The starting design is a 64-residue minibinder whose three helices sit against a mostly helical surface of its target, bacterial ribosomal RNA large subunit methyltransferase H.

Target sequence: MKIRLLSVGKDKGPTAELAKEYAKRIGRFAQLELLELKASDLAREGELLLGQVRGELWAVDPRGVELSSGELAQKLSRTAALTLCIGGDEGLSPRVREEARFSWSLSRLTLPHRLARAVVLEQLYRAFEILRGGPYHK

Starting binder: SEVSEEIIEELRELMKRLAREKGIDERALEDIIDLMVELMKKGKMSSEDFLEIMAEVREAARNR

A model of the two together, with the target as the first chain:
């Protein structure tokens, strides 16, 4: 499986170390790329994000659908190539949301941007552990 | 370091509140905290970095 996680904004702080550790864990199950795009105006961000999409596009958006870990695992098991997008402080452009096949909500409200990527990565790892029957998910 | 077990427990309580109020998977937040503690013990995350994340979590837990 191939996964591309696109995020707007650079993470040079401690949450980058969190992302690296989850990416290592995921690397046993999937080819994962973490791409960070510079924050700019919303329309330009949308154009850049769409240019990086490979396979099925998911928008990470508070207005999306909440998933249990099992529901996420089921969706992943049916997908060969996935791109997830996390917007910047202003969220994702309308064009990105319109192009997305699925919109996924981590929270009804905006998470701290430093943590949103780590939460996505943890949830992906947990879903892969469910699929292989590993002990991580309880 | 300057991050005591009491401060770590405070972060766990803040994360639990955040999970309940925002609908985030509590297990995800618990694993993130466990990983933060591990990174700090390995010298890959400073106490200042830990406290910075904690401050952001406090702000998020206050905002509805």
């Amino acid at each position: 499986m191939k996964i591309r996680l696109l995020s707007v904004g650079k993470d040079k702080g401690p949450t980058a170390e969190l992302a690296k550790e989850y990416a290592k864990r995921i690397g046993r199950f999937a080819q994962l790329e973490l791409l960070e795009l510079k924050a700019s105006d919303l329309a330009r961000e949308g154009e850049l994000l769409l240019g990086q999409v490979r396979g099925e596009l998911w928008a990470v958006d508070p207005r999306g659908v909440e998933l249990s870990s099992g529901e996420l695992a089921q969706k992943l098991s049916r997908t060969a190539a996935l791109t997830l997008c996390i917007g910047g402080d202003e969220g994702l452009s309308p064009r990105v949301r319109e192009e997305a096949r699925f919109s996924w909500s981590l929270s009804r409200l905006t998470l701290p941007h430093r943590l949103a990527r780590a939460v996505v990565l943890e949830q992906l790892y947990r879903a892969f552990e469910i699929l292989r029957g590993g002990p991580y998910h309880k | 370091s300057e991050v005591s077990e009491e401060i770590i427990e405070e972060l766990r309580e803040l994360m639990k509140r955040l999970a309940r109020e925002k609908g985030i998977d509590e297990r995800a937040l618990e694993d993130i905290i466990d990983l933060m503690v591990e990174l700090m013990k390995k010298g890959k995350m400073s106490s200042e970095d830990f406290l910075e994340i904690m401050a952001e979590v406090r702000e998020a837990a206050r905002n509805r």

Every structure and binding outcome here is a computer prediction, with nothing measured in the lab.

The binder's second helix lays Ile32, Leu35 and Met36 across a hydrophobic patch around target Leu18 and Tyr22. Its third helix covers target Pro14 and Thr15, while the end of its first helix meets the target loop around Arg108. Between the first two helices, binder Asp25 hydrogen-bonds to target Ser69 and Gln123. Each round mutates the reference, meaning the best design so far.

## Round 1: D25E+I53V

Q: Is D25E+I53V an upgrade over the starting design?

A: No, it's a large predicted downgrade. The longer Glu25 in the binder's loop keeps the hydrogen bond to target Ser69 but loses Gln123. On the third helix, the smaller Val53 still touches target Pro14 but no longer reaches Thr15. Either loss could matter.

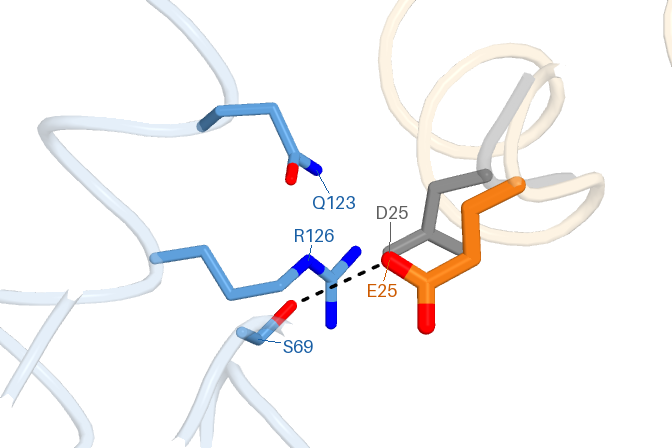
D25E beside target Ser69, Gln123 and Arg126, with the old side chain gray, the new one orange and target residues blue. In every panel, a dashed line is a polar contact in that particular model; the text goes by what most predictions agree on, which may be fewer bonds.

## Round 2: I32T+V57L

Q: Verdict on I32T+V57L?

A: Highly detrimental, by prediction. Binder Ile32 rests against target Tyr22, Ala118 and Val119, whereas binder Val57 has no lasting target contact. The variant cannot be placed reliably, but a small, polar threonine plausibly suits that hydrophobic patch poorly.

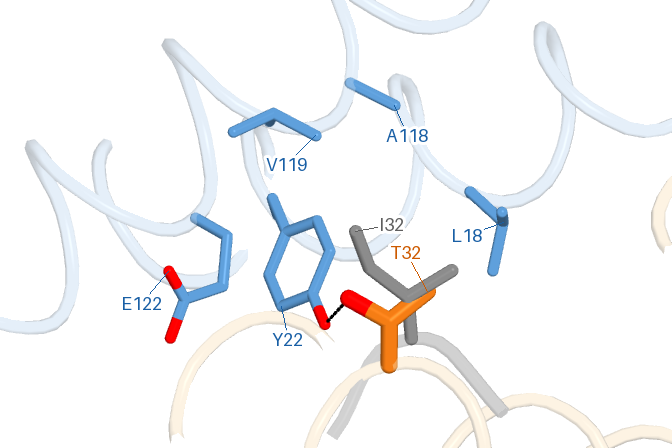
I32T among target Leu18, Tyr22, Ala118 and Val119.

## Round 3: K42R+I53L

Q: Could K42R+I53L boost affinity for the target?

A: Yes, binding is predicted to improve, and this becomes the reference. Where binder Lys42 has no steady partner, Arg42 forms a salt bridge with target Glu21, despite the target's positive Lys24 nearby. Binder Leu53 touches target Pro14 and Thr15, just as isoleucine does. The bridge is a tempting explanation, though a better-fitting leucine may contribute.

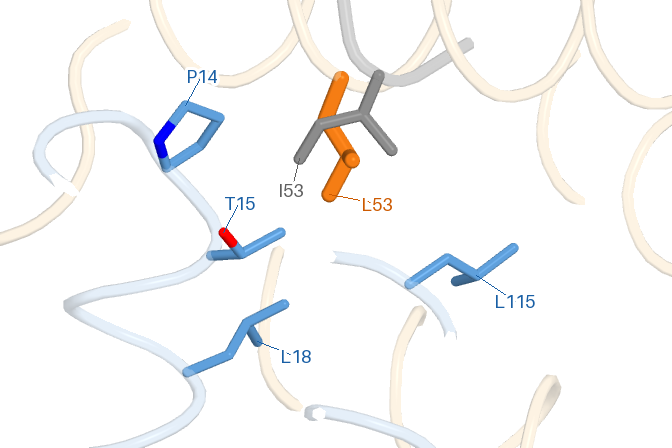
I53L near target Pro14, Thr15, Leu18 and Leu115.

## Round 4: D25K+L53N

Q: Were the binder to carry D25K+L53N, how would it fare?

A: Likely far worse than the reference, with no dependable modelled complex. Lysine reverses the charge of binder Asp25, which hydrogen-bonds to target Gln123. Asparagine puts a polar amide where binder Leu53 covers target Pro14 and Thr15, probably a poor trade.

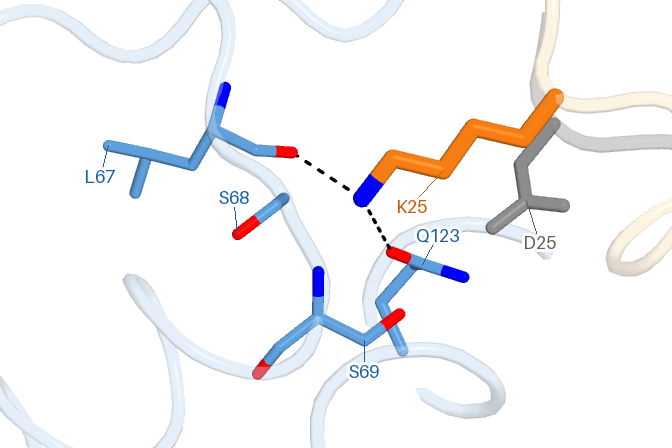
D25K near target Leu67, Ser68, Ser69 and Gln123.

## Round 5: D31Q+L53E

Q: Is D31Q+L53E an upgrade over the reference?

A: No, it's a steep computed downgrade, and the binder's placement is uncertain. In the reference, binder Asp31 hydrogen-bonds to target Tyr22 and Tyr136 and pairs with Arg25. Glutamine may be too long there, while replacing binder Leu53 with glutamate risks burying a charge against target Pro14.

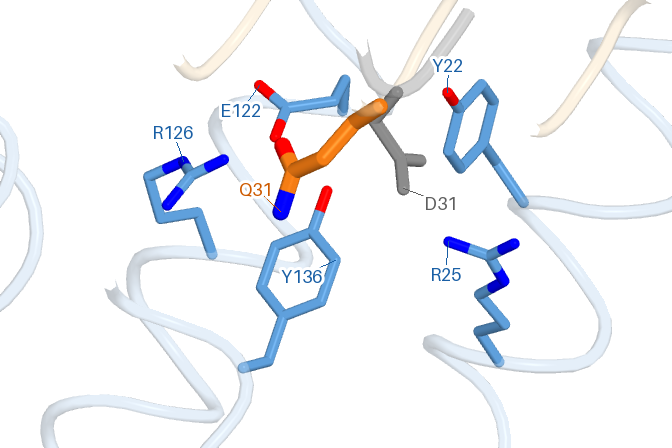
D31Q, overlaid on the reference pose, with target Tyr22, Arg25, Glu122 and Tyr136.

## Round 6: L35H+L39H

Q: Verdict on L35H+L39H?

A: Strongly detrimental in the prediction. Together these second-helix leucines cover target Glu17, Leu18, Glu21 and Tyr22. No trustworthy pose emerges, but histidine's flat, polar ring is presumably a poor substitute for their hydrophobic packing.

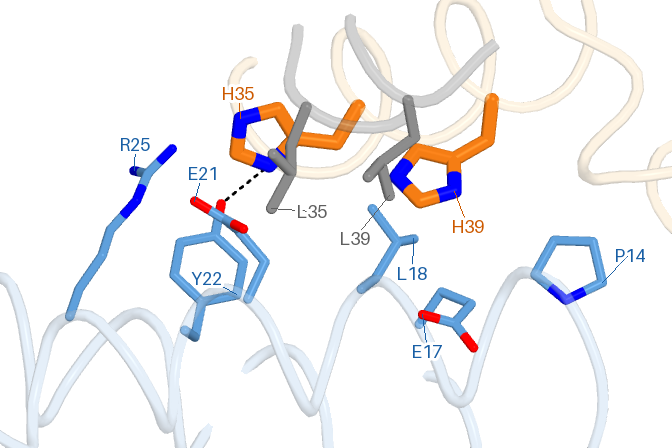
L35H+L39H opposite target Glu17, Leu18, Glu21 and Tyr22.

## Round 7: D25K+K44R

Q: Could D25K+K44R strengthen binding?

A: No, it is expected to weaken binding sharply. Binder Lys25 still hydrogen-bonds to target Gln123 and also reaches the Leu67 backbone. In the binder's next loop, Arg44 gains salt bridges to target Glu17 and Glu21. These contacts don't explain the drop, though elsewhere binder Asp31 loses its bonds to target Tyr22 and Arg25.

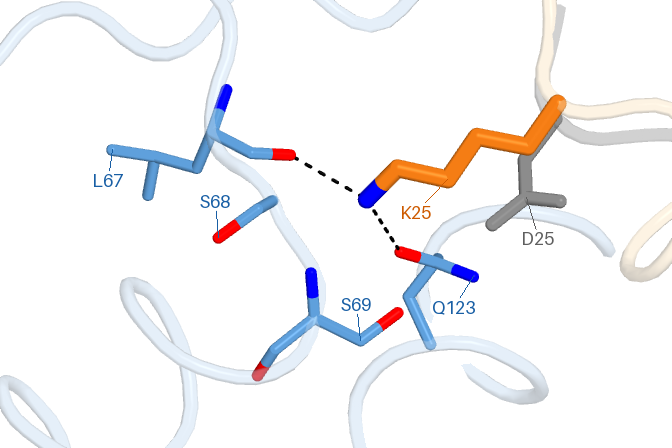
D25K alongside target Leu67, Ser68, Ser69 and Gln123.

## Round 8: D25H+D49E

Q: How would a binder carrying D25H+D49E fare?

A: Far worse than the reference, the prediction says. Binder His25 only grazes target Leu67, Ser68 and Gln123, without aspartate's hydrogen bond. On the third helix, Glu49 preserves the contact with target Pro14, so suspicion leans toward the histidine.

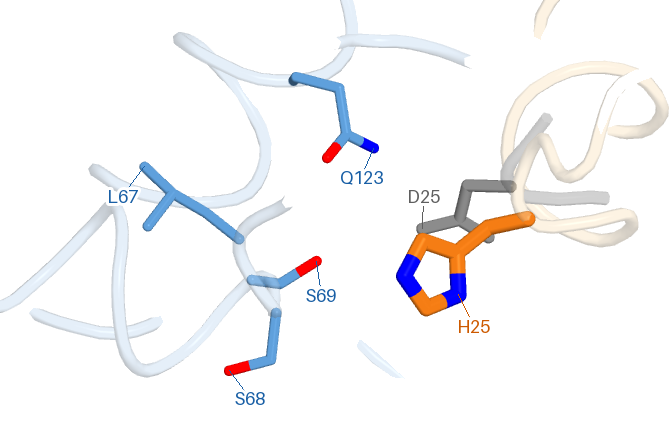
D25H beside target Leu67, Ser68, Ser69 and Gln123.

## Round 9: A28P+L35A

Q: Is A28P+L35A an upgrade for binding?

A: No, it's a major predicted downgrade. Binder Ala28 sits against target Glu122, which proline merely brushes. Trimming binder Leu35 to alanine keeps target Tyr22 but gives up Leu18 and Glu21. The binder also shifts, perhaps because proline strains the second helix just as it loses packing.

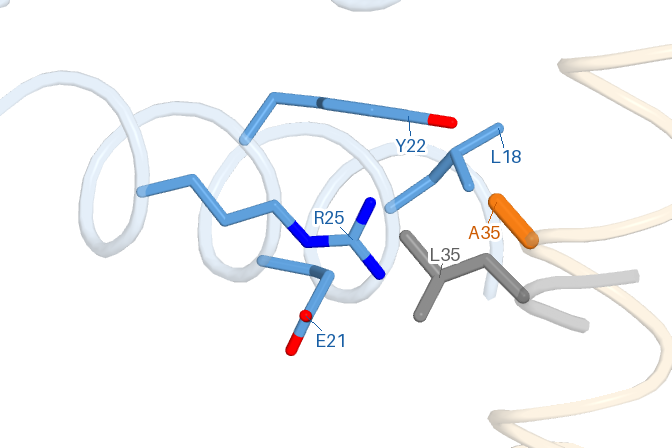
L35A facing target Leu18, Glu21, Tyr22 and Arg25.

## Round 10: E21V+I24V

Q: Verdict on E21V+I24V?

A: Beneficial, as computed, and both mutations join the reference. On the binder's first helix, Glu21 only skims target Leu109, whereas Val21 hydrogen-bonds through its backbone to target Arg108. In the adjoining loop, Val24 keeps isoleucine's contacts with target Leu111 and Val119 and adds Ser107. Binder Arg20 and Lys22 also gain hydrogen bonds, suggesting that the whole segment settles better against the target loop.

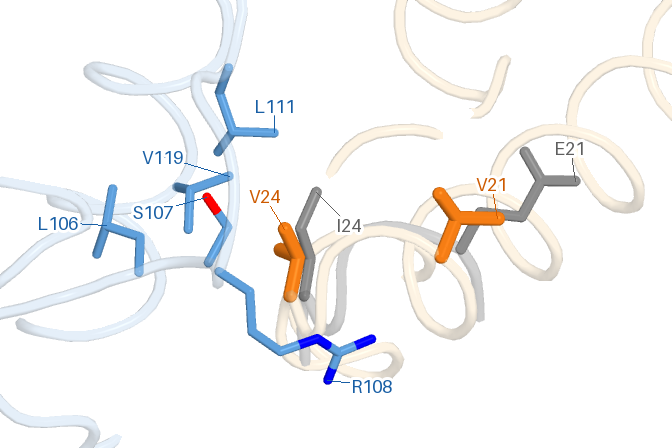
E21V+I24V with target Ser107, Arg108, Leu111 and Val119.

## Round 11: V24F+D25Q

Q: Could V24F+D25Q boost affinity?

A: No, predicted binding falls steeply. Binder Phe24 abandons valine's contacts with target Ser107, Leu111 and Val119 and scarcely reaches Gln123. Binder Gln25 loses aspartate's hydrogen bond to target Gln123 and finds no steady replacement. The larger side chains may not fit this loop.

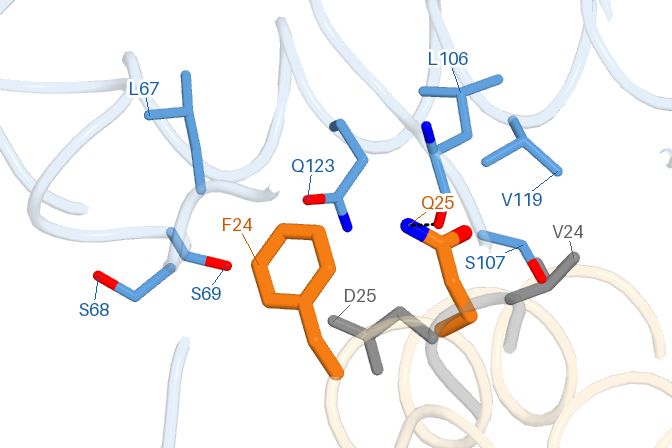
V24F+D25Q, with the old binder overlaid on the new pose, near target Ser107, Val119 and Gln123.

## Round 12: A28Y+I32Y

Q: Were the binder to carry A28Y+I32Y, how would it compare?

A: Likely much worse than the reference, and the modelled binder finds no convincing position. Binder Ala28 and Ile32 already lie close against the target, at Glu122 and around Ala118 respectively. Bulky tyrosines probably crowd this face of the second helix.

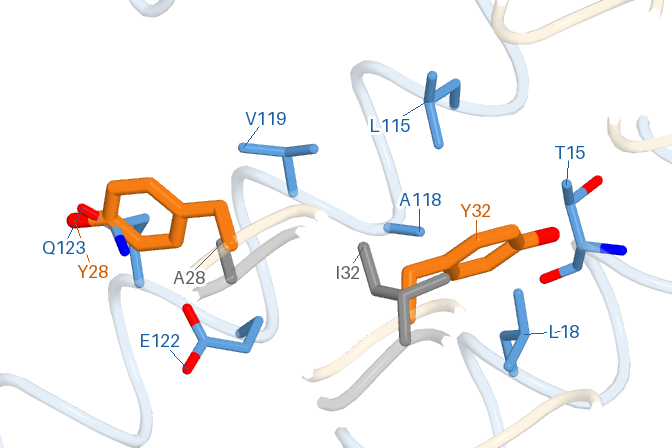
A28Y+I32Y, overlaid on the reference pose, against target Leu18, Ala118, Val119 and Glu122.

## Round 13: D31N+E56M

Q: Is D31N+E56M an upgrade over the reference?

A: Yes, it's a predicted upgrade, and both mutations carry forward. Binder Asn31 gives up aspartate's bonds to target Tyr22 and Arg25, but keeps Tyr136 and turns a like-charge encounter with Glu122 into a hydrogen bond. On the third helix, Met56 trades glutamate's salt bridge with target Arg114 for packing against Thr15, Pro112 and Arg114. Less repulsion, broader packing or both could be responsible.

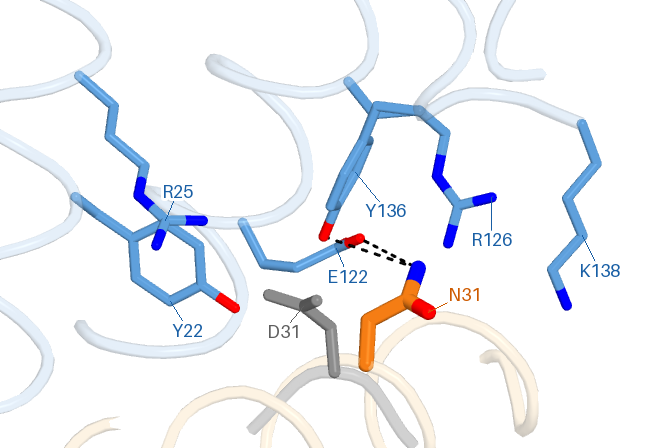
D31N among target Tyr22, Arg25, Glu122 and Tyr136.

## Round 14: K22M+A60T

Q: Verdict on K22M+A60T?

A: Detrimental to predicted binding. Binder Met22 keeps lysine's backbone pairing with target Arg108 and adds a bond to Ser107, but loses the hydrogen bonds to Leu109 and Thr110 and the contact with Leu111. Binder Thr60 touches target Leu111 as well as alanine's partner Pro112, apparently without making up the difference.

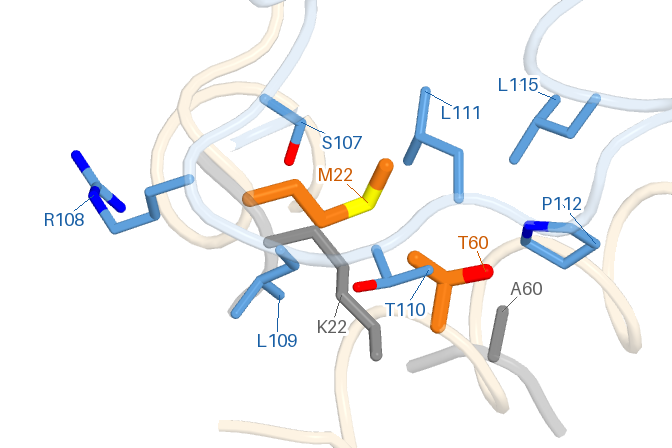
K22M+A60T along the target loop from Ser107 to Pro112.

## Round 15: R27K+M56E

Q: Could R27K+M56E tighten binding?

A: No, it is expected to reduce binding. On the second helix, Lys27 stays near the target's positive Arg126, as arginine does, and adds a hydrogen bond to the backbone of target Lys138. Binder Glu56 regains the salt bridge to target Arg114 but forfeits methionine's packing. That hints that the packing is worth more, although position 56 never changes alone.

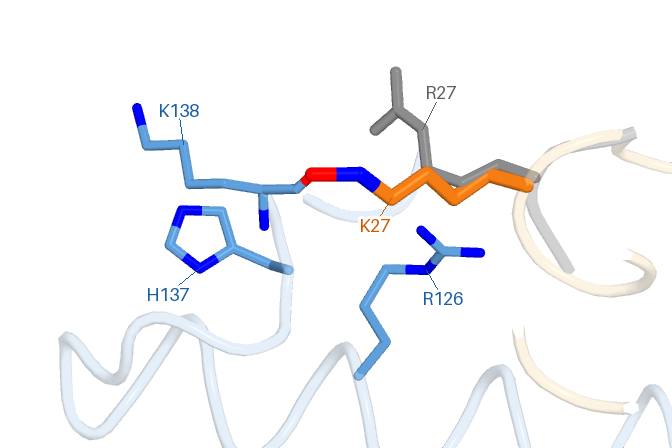
R27K near target Arg126, His137 and Lys138.

## Round 16: K22N+E52Q

Q: How would the binder fare with K22N+E52Q?

A: Worse than the reference, by prediction. Binder Asn22 hydrogen-bonds along target Ser107 to Leu109 but lacks lysine's reach to Thr110 and Leu111. On the third helix, neutral Gln52 stays against target Pro14 but loses glutamate's salt bridge to Arg114. Either could account for the decline.

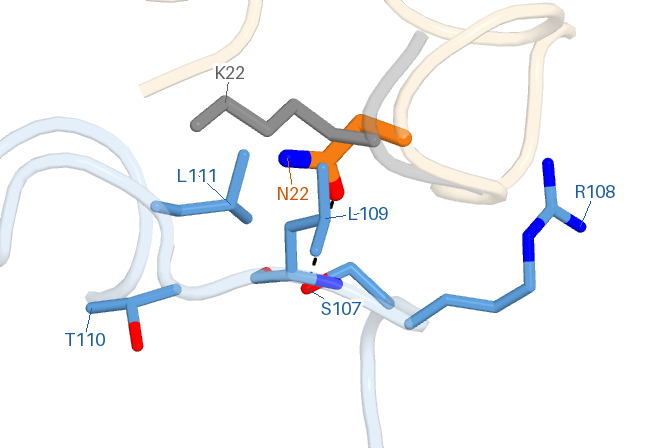
K22N beside the target loop from Ser107 to Leu111.

## What this target wants

The best design comes from round 13. It carries E21V+I24V+D31N+K42R+I53L+E56M and is predicted to bind far better than the start.

Final binder: SEVSEEIIEELRELMKRLARVKGVDERALENIIDLMVELMKRGKMSSEDFLELMAMVREAARNR

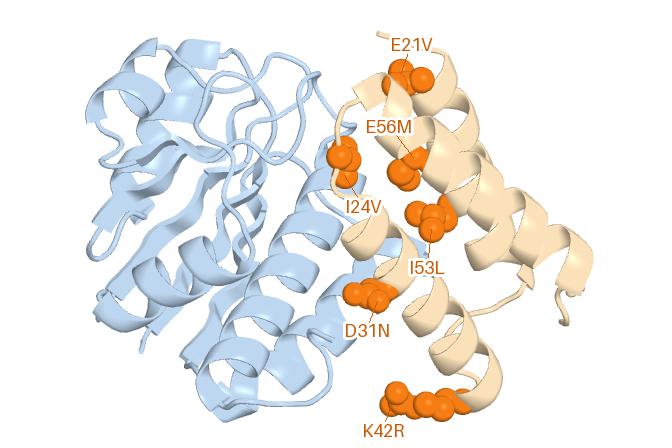
The final complex, with the target pale blue, the binder pale orange and side chains that differ from the start as orange spheres.

Because the mutations come in pairs, the preferences of single positions are inferences. The predictions favor an aliphatic center, with binder Ile32, Leu35, Met36 and Leu39 covering the patch around target Leu18 and Tyr22. Binder Leu53 and Met56 extend that surface toward target Pro14 and Pro112.

Around this center, they favor well-matched polar groups: a neutral binder Asn31 beside target Glu122 and Tyr136, binder Arg42 opposite target Glu21, and binder Glu52 opposite target Arg114. Along the target loop from Ser107 to Leu111, the preferred binder combination is compact Val21 and Val24 flanking the long Lys22. The binder's short, acidic Asp25, near target Gln123 and Arg126, also looks worth keeping, since every variant that replaces it fares far worse.

The predictions argue against polar replacements at binder positions 32, 35, 39 and 53, bulky rings at 24, 28 and 32, and a proline in the second helix combined with a trimmed Leu35. They also caution against chasing salt bridges alone, which can appear even as predicted binding falls.